# Exploring side-chain swaps in a minibinder

The target is a bacterial nucleotidyltransferase domain-containing protein.

Target sequence: MHGLTKRDMEYILEAVKKHPEIKEVILYGSRAMGNHKKGSDVDLALVGEEVTQKVLRKVYDDLNEELPLPYFFDVLIYHEITNQELKKHIDNLGKSIYKA

Starting binder: ETKEYKLKVSRKDALKNKDELIKFIIEILGIKGGDKVKNAKLEELTKRIGKYLKFFASFEVDENEYEVNFIIDKKGTAIFWLE

Modelled complex:
């Protein structure tokens, strides 16, 4: 799905589920649009009014440093987005991969 | 079902081991005609140094394109997952 294996998704969910503040995760960027290469970044938005920068950092470190995932992950907090074009992209083209 | 394959490589010189890595990928995928590889590329995706270096490999055999993501751990083991 979106160039990610079942194994990849299981690890991503493992990292996300540690944090009950995260209510939804949205995949965006080239993988959500279906025009990616397998080498493309994995772009994730964390949704939840209680999601903090501390939570973001822990998820980021798990995905990029601790877990055996062969991708670079770009992770952001949805409610902190200030770039309106990015927010519109996530809203219109993003794909939900997790809901709490 | 995802299968895991391992190859011992030099962690410091992974990009210099492109031919060895591509040859191993061809072998584990069971690709016929692998001695006729074209357009082999190996790209490092790692932007943060952690437990794993992250790589993307692409190549062509008999007009078929192949793309494989893999990692190299701290002990110099390249690890591949195939479905």
């Amino acid at each position: 799905m979106h160039g990610l294996t079942k194994r990849d998704m299981e690890y991503i969910l493992e990292a996300v589920k540690k944090h009950p503040e995260i209510k939804e995760v949205i995949l965006y960027g080239s993988r959500a649009m279906g025009n990616h290469k397998k080498g493309s970044d994995v772009d994730l938005a964390l949704v939840g009014e209680e999601v903090t920068q501390k939570v973001l950092r822990k998820v980021y470190d798990d995905l990029n440093e601790e877990l055996p995932l062969p991708y670079f992950f770009d992770v952001l907090i949805y409610h902190e987005i200030t770039n309106q074009e990015l927010k519109k992209h996530i809203d219109n083209l993003g794909k939900s991969i997790y809901k709490a | 079902e995802t299968k895991e394959y391992k190859l011992k490589v030099s962690r410091k010189d992974a990009l210099k081991n492109k031919d060895e890595l591509i040859k191993f990928i061809i072998e584990i995928l069971g690709i016929k005609g692998g001695d006729k590889v074209k357009n082999a590329k190996l790209e490092e995706l790692t932007k943060r140094i952690g437990k794993y270096l992250k790589f993307f490999a692409s190549f062509e055999v008999d007009e078929n394109e192949y793309e494989v993501n893999f990692i190299i751990d701290k002990k110099g083991t390249a690890i591949f997952w195939l479905e």

Nothing here has been made or tested; all structures and binding effects are predictions.

## Trial 1: K to S at position 51, E to L at position 67

Binder K51 forms a salt bridge with target E66, and binder E67 touches target K38. The binder with both swaps is a weaker predicted hit than the start, which remains the working design. S51 replaces the salt bridge with a hydrogen bond, and L67 still meets K38. Removing charges that complement the target may explain the drop.

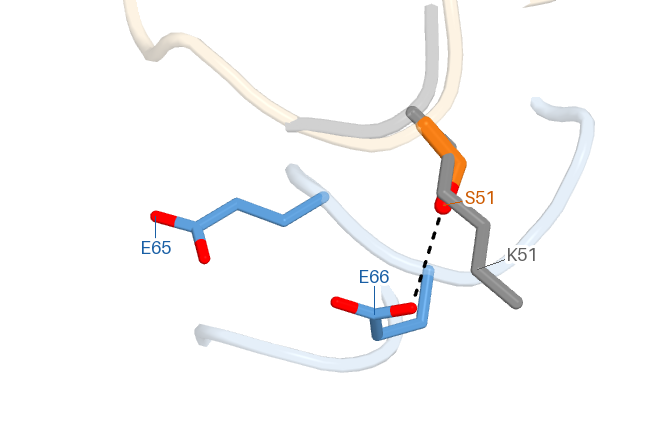
K to S at position 51 beside target E65 and E66, with the old side chain gray, the new orange and target residues blue. Dashes in these pictures mark polar contacts in a single prediction; some don't hold up in repeat predictions, and the text doesn't count them.

## Trial 2: E to S at position 1, E to D at position 83

At the binder's ends, E1 has no lasting contact and E83 touches target T5. This variant performs better in prediction and becomes the working design. Neither new residue holds a steady contact, so the contacts leave the gain unexplained.

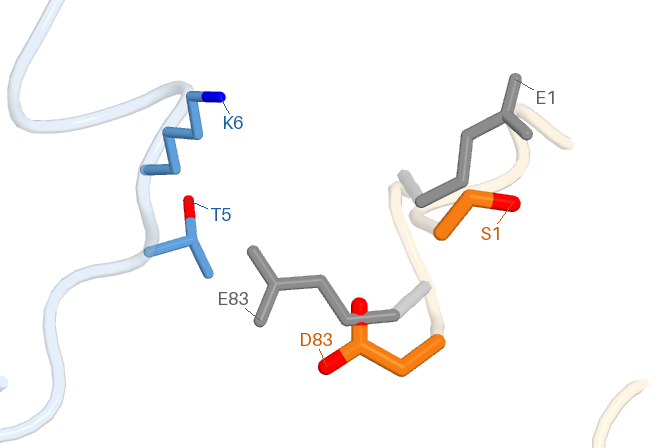
E to S at position 1 and E to D at position 83, with target T5 and K6.

## Trial 3: W to R at position 81

W81, on the binder's fifth strand, lies against target R7 and P68. With arginine in place, the binder is predicted to outperform the working design, and the swap is kept. R81 touches target R7 and Y11, forms a salt bridge with D8 and hydrogen-bonds to the P68 backbone. Its long, charged side chain probably suits these polar partners better than tryptophan does.

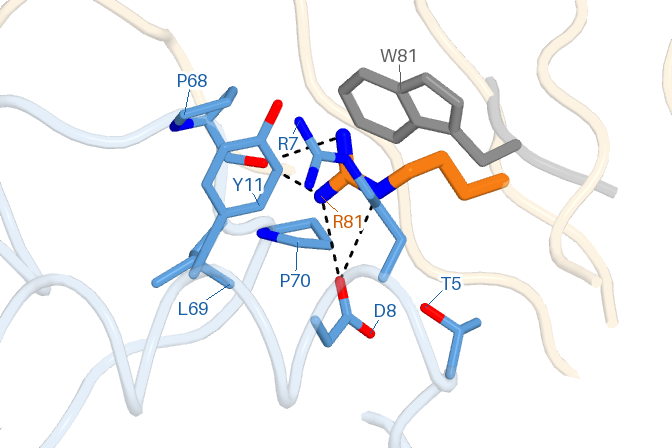
W to R at position 81, with target R7, D8, Y11 and P68.

## Trial 4: T to E at position 2, D to E at position 83

Binder T2 and D83 now hydrogen-bond to the target backbone at R7 and K6, respectively. As a result of these swaps, predicted affinity is lost, and both are dropped. E2 gains a salt bridge with target R7, but both backbone bonds disappear, as does binder R81's bridge to target D8. The new pairing apparently cannot cover the losses.

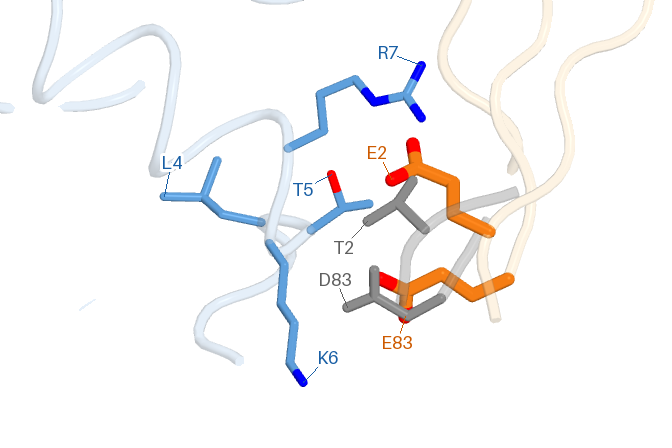
T to E at position 2 and D to E at position 83, with target T5, K6 and R7.

## Trial 5: F to Y at position 55, R to Q at position 81

Binder F55, on the third strand, grazes target P70, while R81 pairs with target D8. With these swaps, modelled binding gets far worse, so the working design stands. Y55 has no lasting contact, and Q81 meets target T5 and R7 but misses D8, Y11 and P68. Losing arginine's charge and reach is a plausible cause, though neither swap is tried alone.

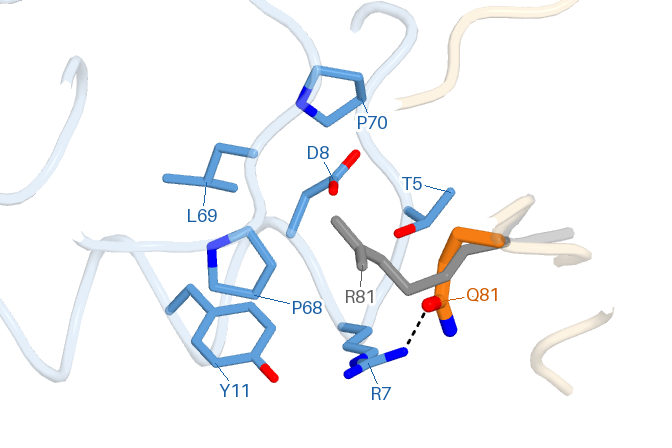
R to Q at position 81, with target T5, R7 and D8.

## Trial 6: I to V at position 71

I71, on the binder's fourth strand, rests against target P68 and P70. The binder with valine is predicted to be a comparable hit, and the working design keeps isoleucine. V71 reaches both prolines, suggesting that a slightly smaller hydrophobic group suffices.

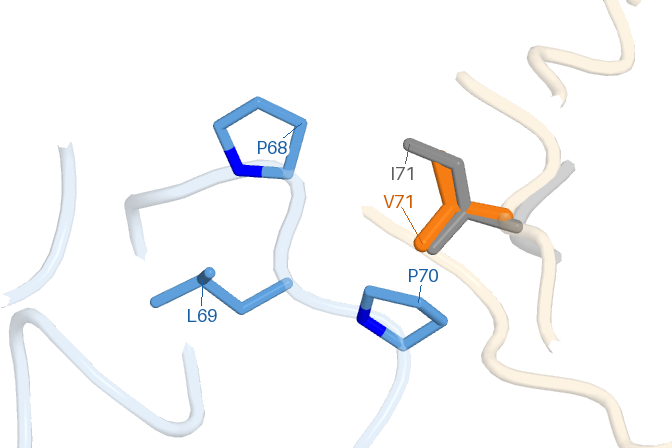
I to V at position 71, with target P68 and P70.

## Trial 7: E to S at position 67, R to W at position 81

Binder E67 hydrogen-bonds to the backbone of target K38, and R81 links target D8 and P68. The variant performs far worse than the working design in prediction and is discarded. It cannot be placed reliably on the target, so its contacts are unknown. Undoing the earlier gain at position 81 probably contributes.

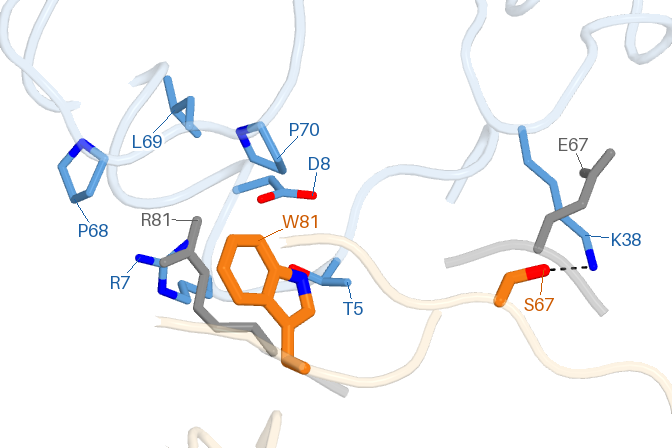
E to S at position 67 and R to W at position 81, with target D8, K38 and P68.

## Trial 8: I to L at position 49, K to R at position 54

Binder I49 brushes target E65, while K54, on the third strand, hydrogen-bonds to the target backbone at L63, N64, L69 and Y71. With both swaps in place, the binder is expected to underperform the working design, and neither is kept. L49 behaves much as before, but R54 bonds to the backbone of target N64, L67 and L69. Lysine's compact charged tip may fit this cluster of carbonyls better than arginine's broad one.

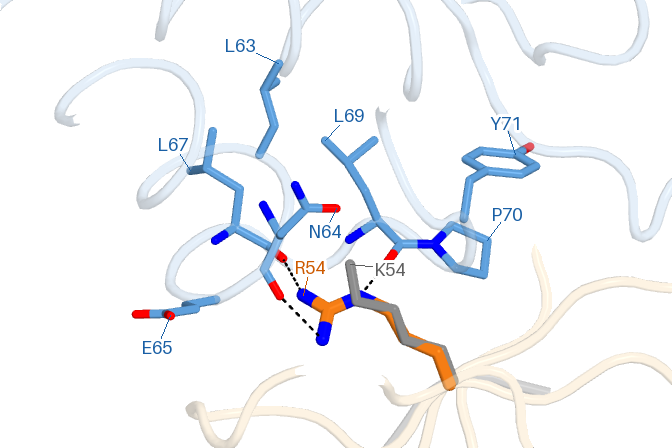
K to R at position 54, with target L63, N64, L67, L69 and Y71.

## Trial 9: T to H at position 2

Binder T2 touches target R7 and hydrogen-bonds to its backbone. As a result of this swap, much predicted affinity is lost, so threonine stays. H2 lies against target K6 and R7 without that bond, perhaps because its ring cannot sit where the small hydroxyl does.

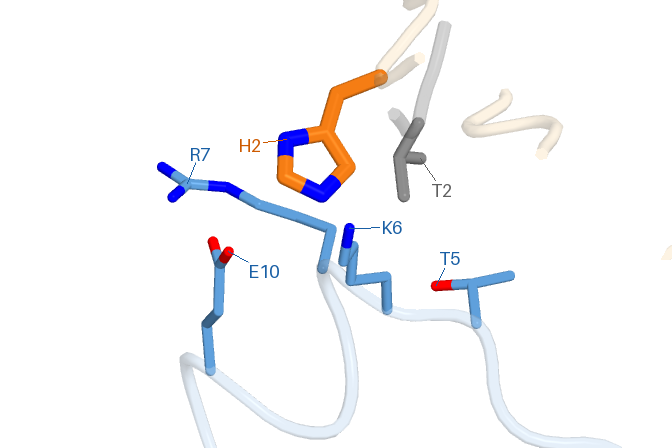
T to H at position 2, with target K6 and R7.

## Trial 10: L to I at position 45, E to Y at position 67

Binder loop residue L45 skims target G39, P70 and F72, while E67, on the fourth strand, bonds to target K38's backbone. When it comes to this pair, predicted binding gets better, and both swaps join the working design. I45 only grazes target P70 and Y71, and Y67 only grazes target K38. These light contacts do not account for the improvement.

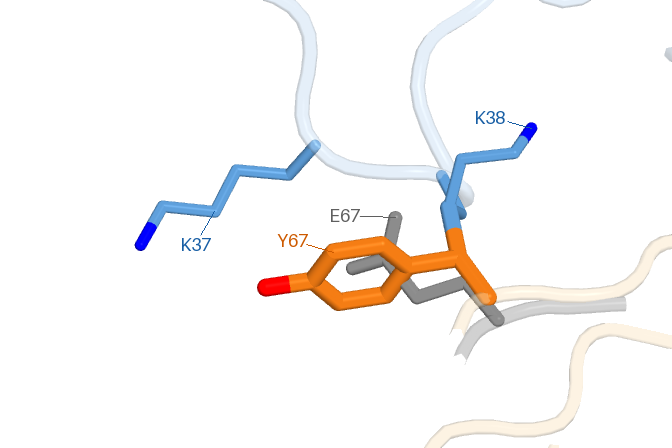
E to Y at position 67, with target K37 and K38.

## Trial 11: T to Q at position 2

Binder T2 now nestles against target T5 and R7, still bonded to the R7 backbone. The binder with glutamine is a far weaker predicted hit than the working design and is set aside. Q2 keeps that bond and adds one to T5, so the contacts offer no clear explanation. Its longer, flexible side chain may cost more to hold still.

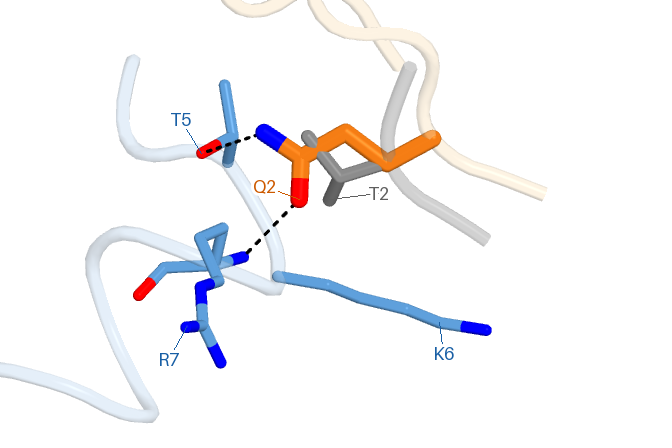
T to Q at position 2, with target T5 and R7.

## Trial 12: S to Y at position 1, I to S at position 71

Binder S1 brushes target K6, and I71 covers target P68 and P70. This variant is computed to perform worse, leaving the working design unchanged. Y1 remains peripheral, while S71 reaches only P70. A small polar group is probably a poor match for the nonpolar proline rings, although the tyrosine could also contribute.

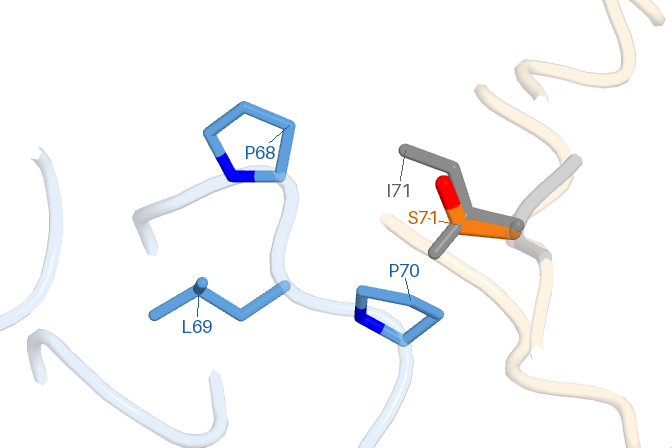
I to S at position 71, with target P68 and P70.

## Trial 13: N to W at position 69

N69, on the binder's fourth strand, touches target P70 and Y71 and hydrogen-bonds to the P70 backbone. With tryptophan in place, the binder is predicted to fall far below the working design, so asparagine stays. No trustworthy binding arrangement emerges; the bulky ring may simply lack room.

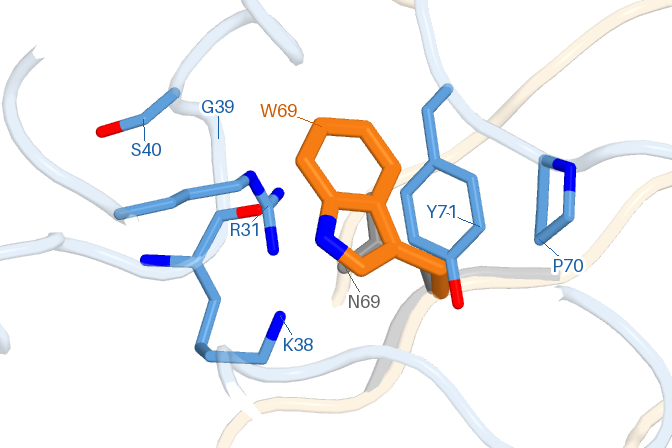
N to W at position 69, overlaid on the working design's pose, with target K38, P70 and Y71.

## Trial 14: R to Y at position 48, Y to V at position 52

In a binder loop, R48 forms a salt bridge with target E65 despite lying near the target's positive R57. Binder Y52 covers target L67 and P68. These swaps cost predicted affinity, and neither is kept. Y48 hydrogen-bonds to target Y60, while V52 touches only P68. Losing the salt bridge and some hydrophobic contact may outweigh any relief from repulsion.

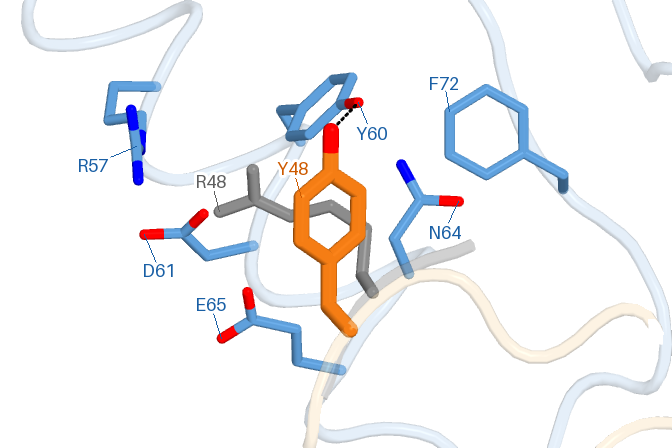
R to Y at position 48, with target R57, Y60, E65 and F72.

## Trial 15: R to W at position 81, L to N at position 82

Binder R81 engages target R7, D8, Y11 and P68, while L82 grazes target T5. For this pair, modelled binding gets far worse, and the working design stands. W81 hydrogen-bonds to T5 but gives up D8, Y11 and P68, and N82 has no lasting contact. Binder T2 also loses its backbone bond. Arginine's polar network again seems hard to replace, though N82 may share the blame.

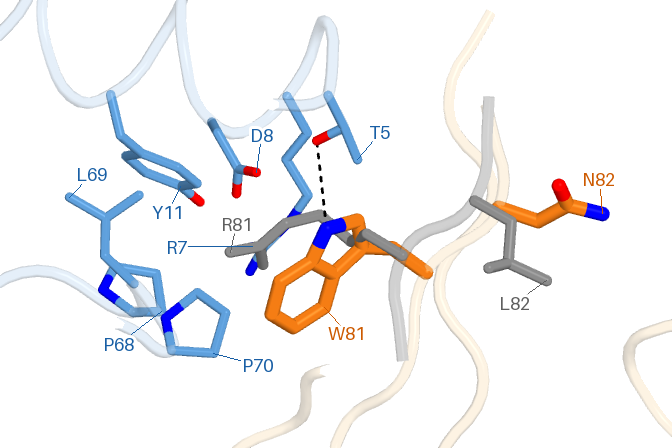
R to W at position 81 and L to N at position 82, with target T5, R7 and D8.

## Trial 16: K to R at position 47, L to F at position 82

Binder loop residue K47 forms a salt bridge with target D41 and touches F72; binder L82 skims target T5. The binder with both swaps is a comparable predicted hit, and the working design is retained. R47 preserves both contacts and F82 stays marginal, suggesting that either positive side chain serves at 47.

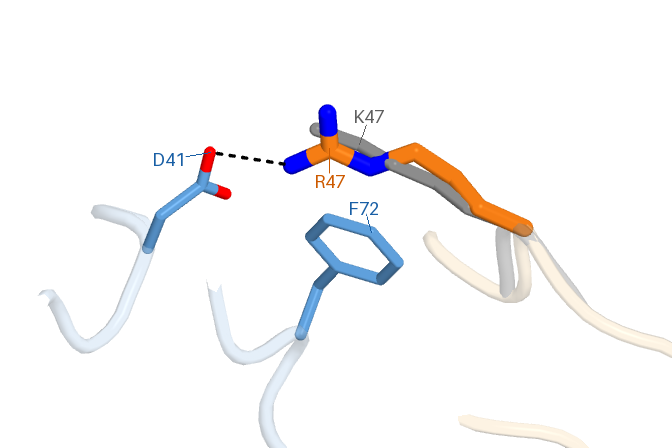
K to R at position 47, with target D41 and F72.

## The final design and what the target wants

The best design carries S1, I45, Y67, R81 and D83, and is predicted to bind far better than the start, with a confidently modelled interface.

Final binder: STKEYKLKVSRKDALKNKDELIKFIIEILGIKGGDKVKNAKLEEITKRIGKYLKFFASFEVDENEYYVNFIIDKKGTAIFRLD

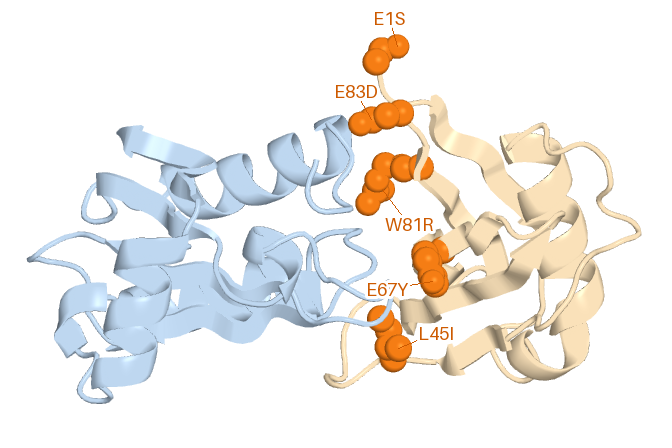
The final complex, with the target pale blue, the binder pale orange and changed side chains as orange spheres.

The predictions favor a binder that engages the target's P68–Y71 loop: lysine at 54 and asparagine at 69 for backbone hydrogen bonds, tyrosine at 52, and isoleucine or valine at 71 against the prolines. Positive binder residues at 47, 48 and 51 pair with target D41, E65 and E66, while binder F56, never varied, rests against target K38 and G39.

Near the target's N-terminus, they favor arginine at binder position 81 to reach target D8, and threonine at 2 against the backbone of target R7. They disfavor larger residues at 2, tryptophan at 69 and loss of arginine at 81. Paired swaps also caution, less directly, against arginine at 54 and serine at 71.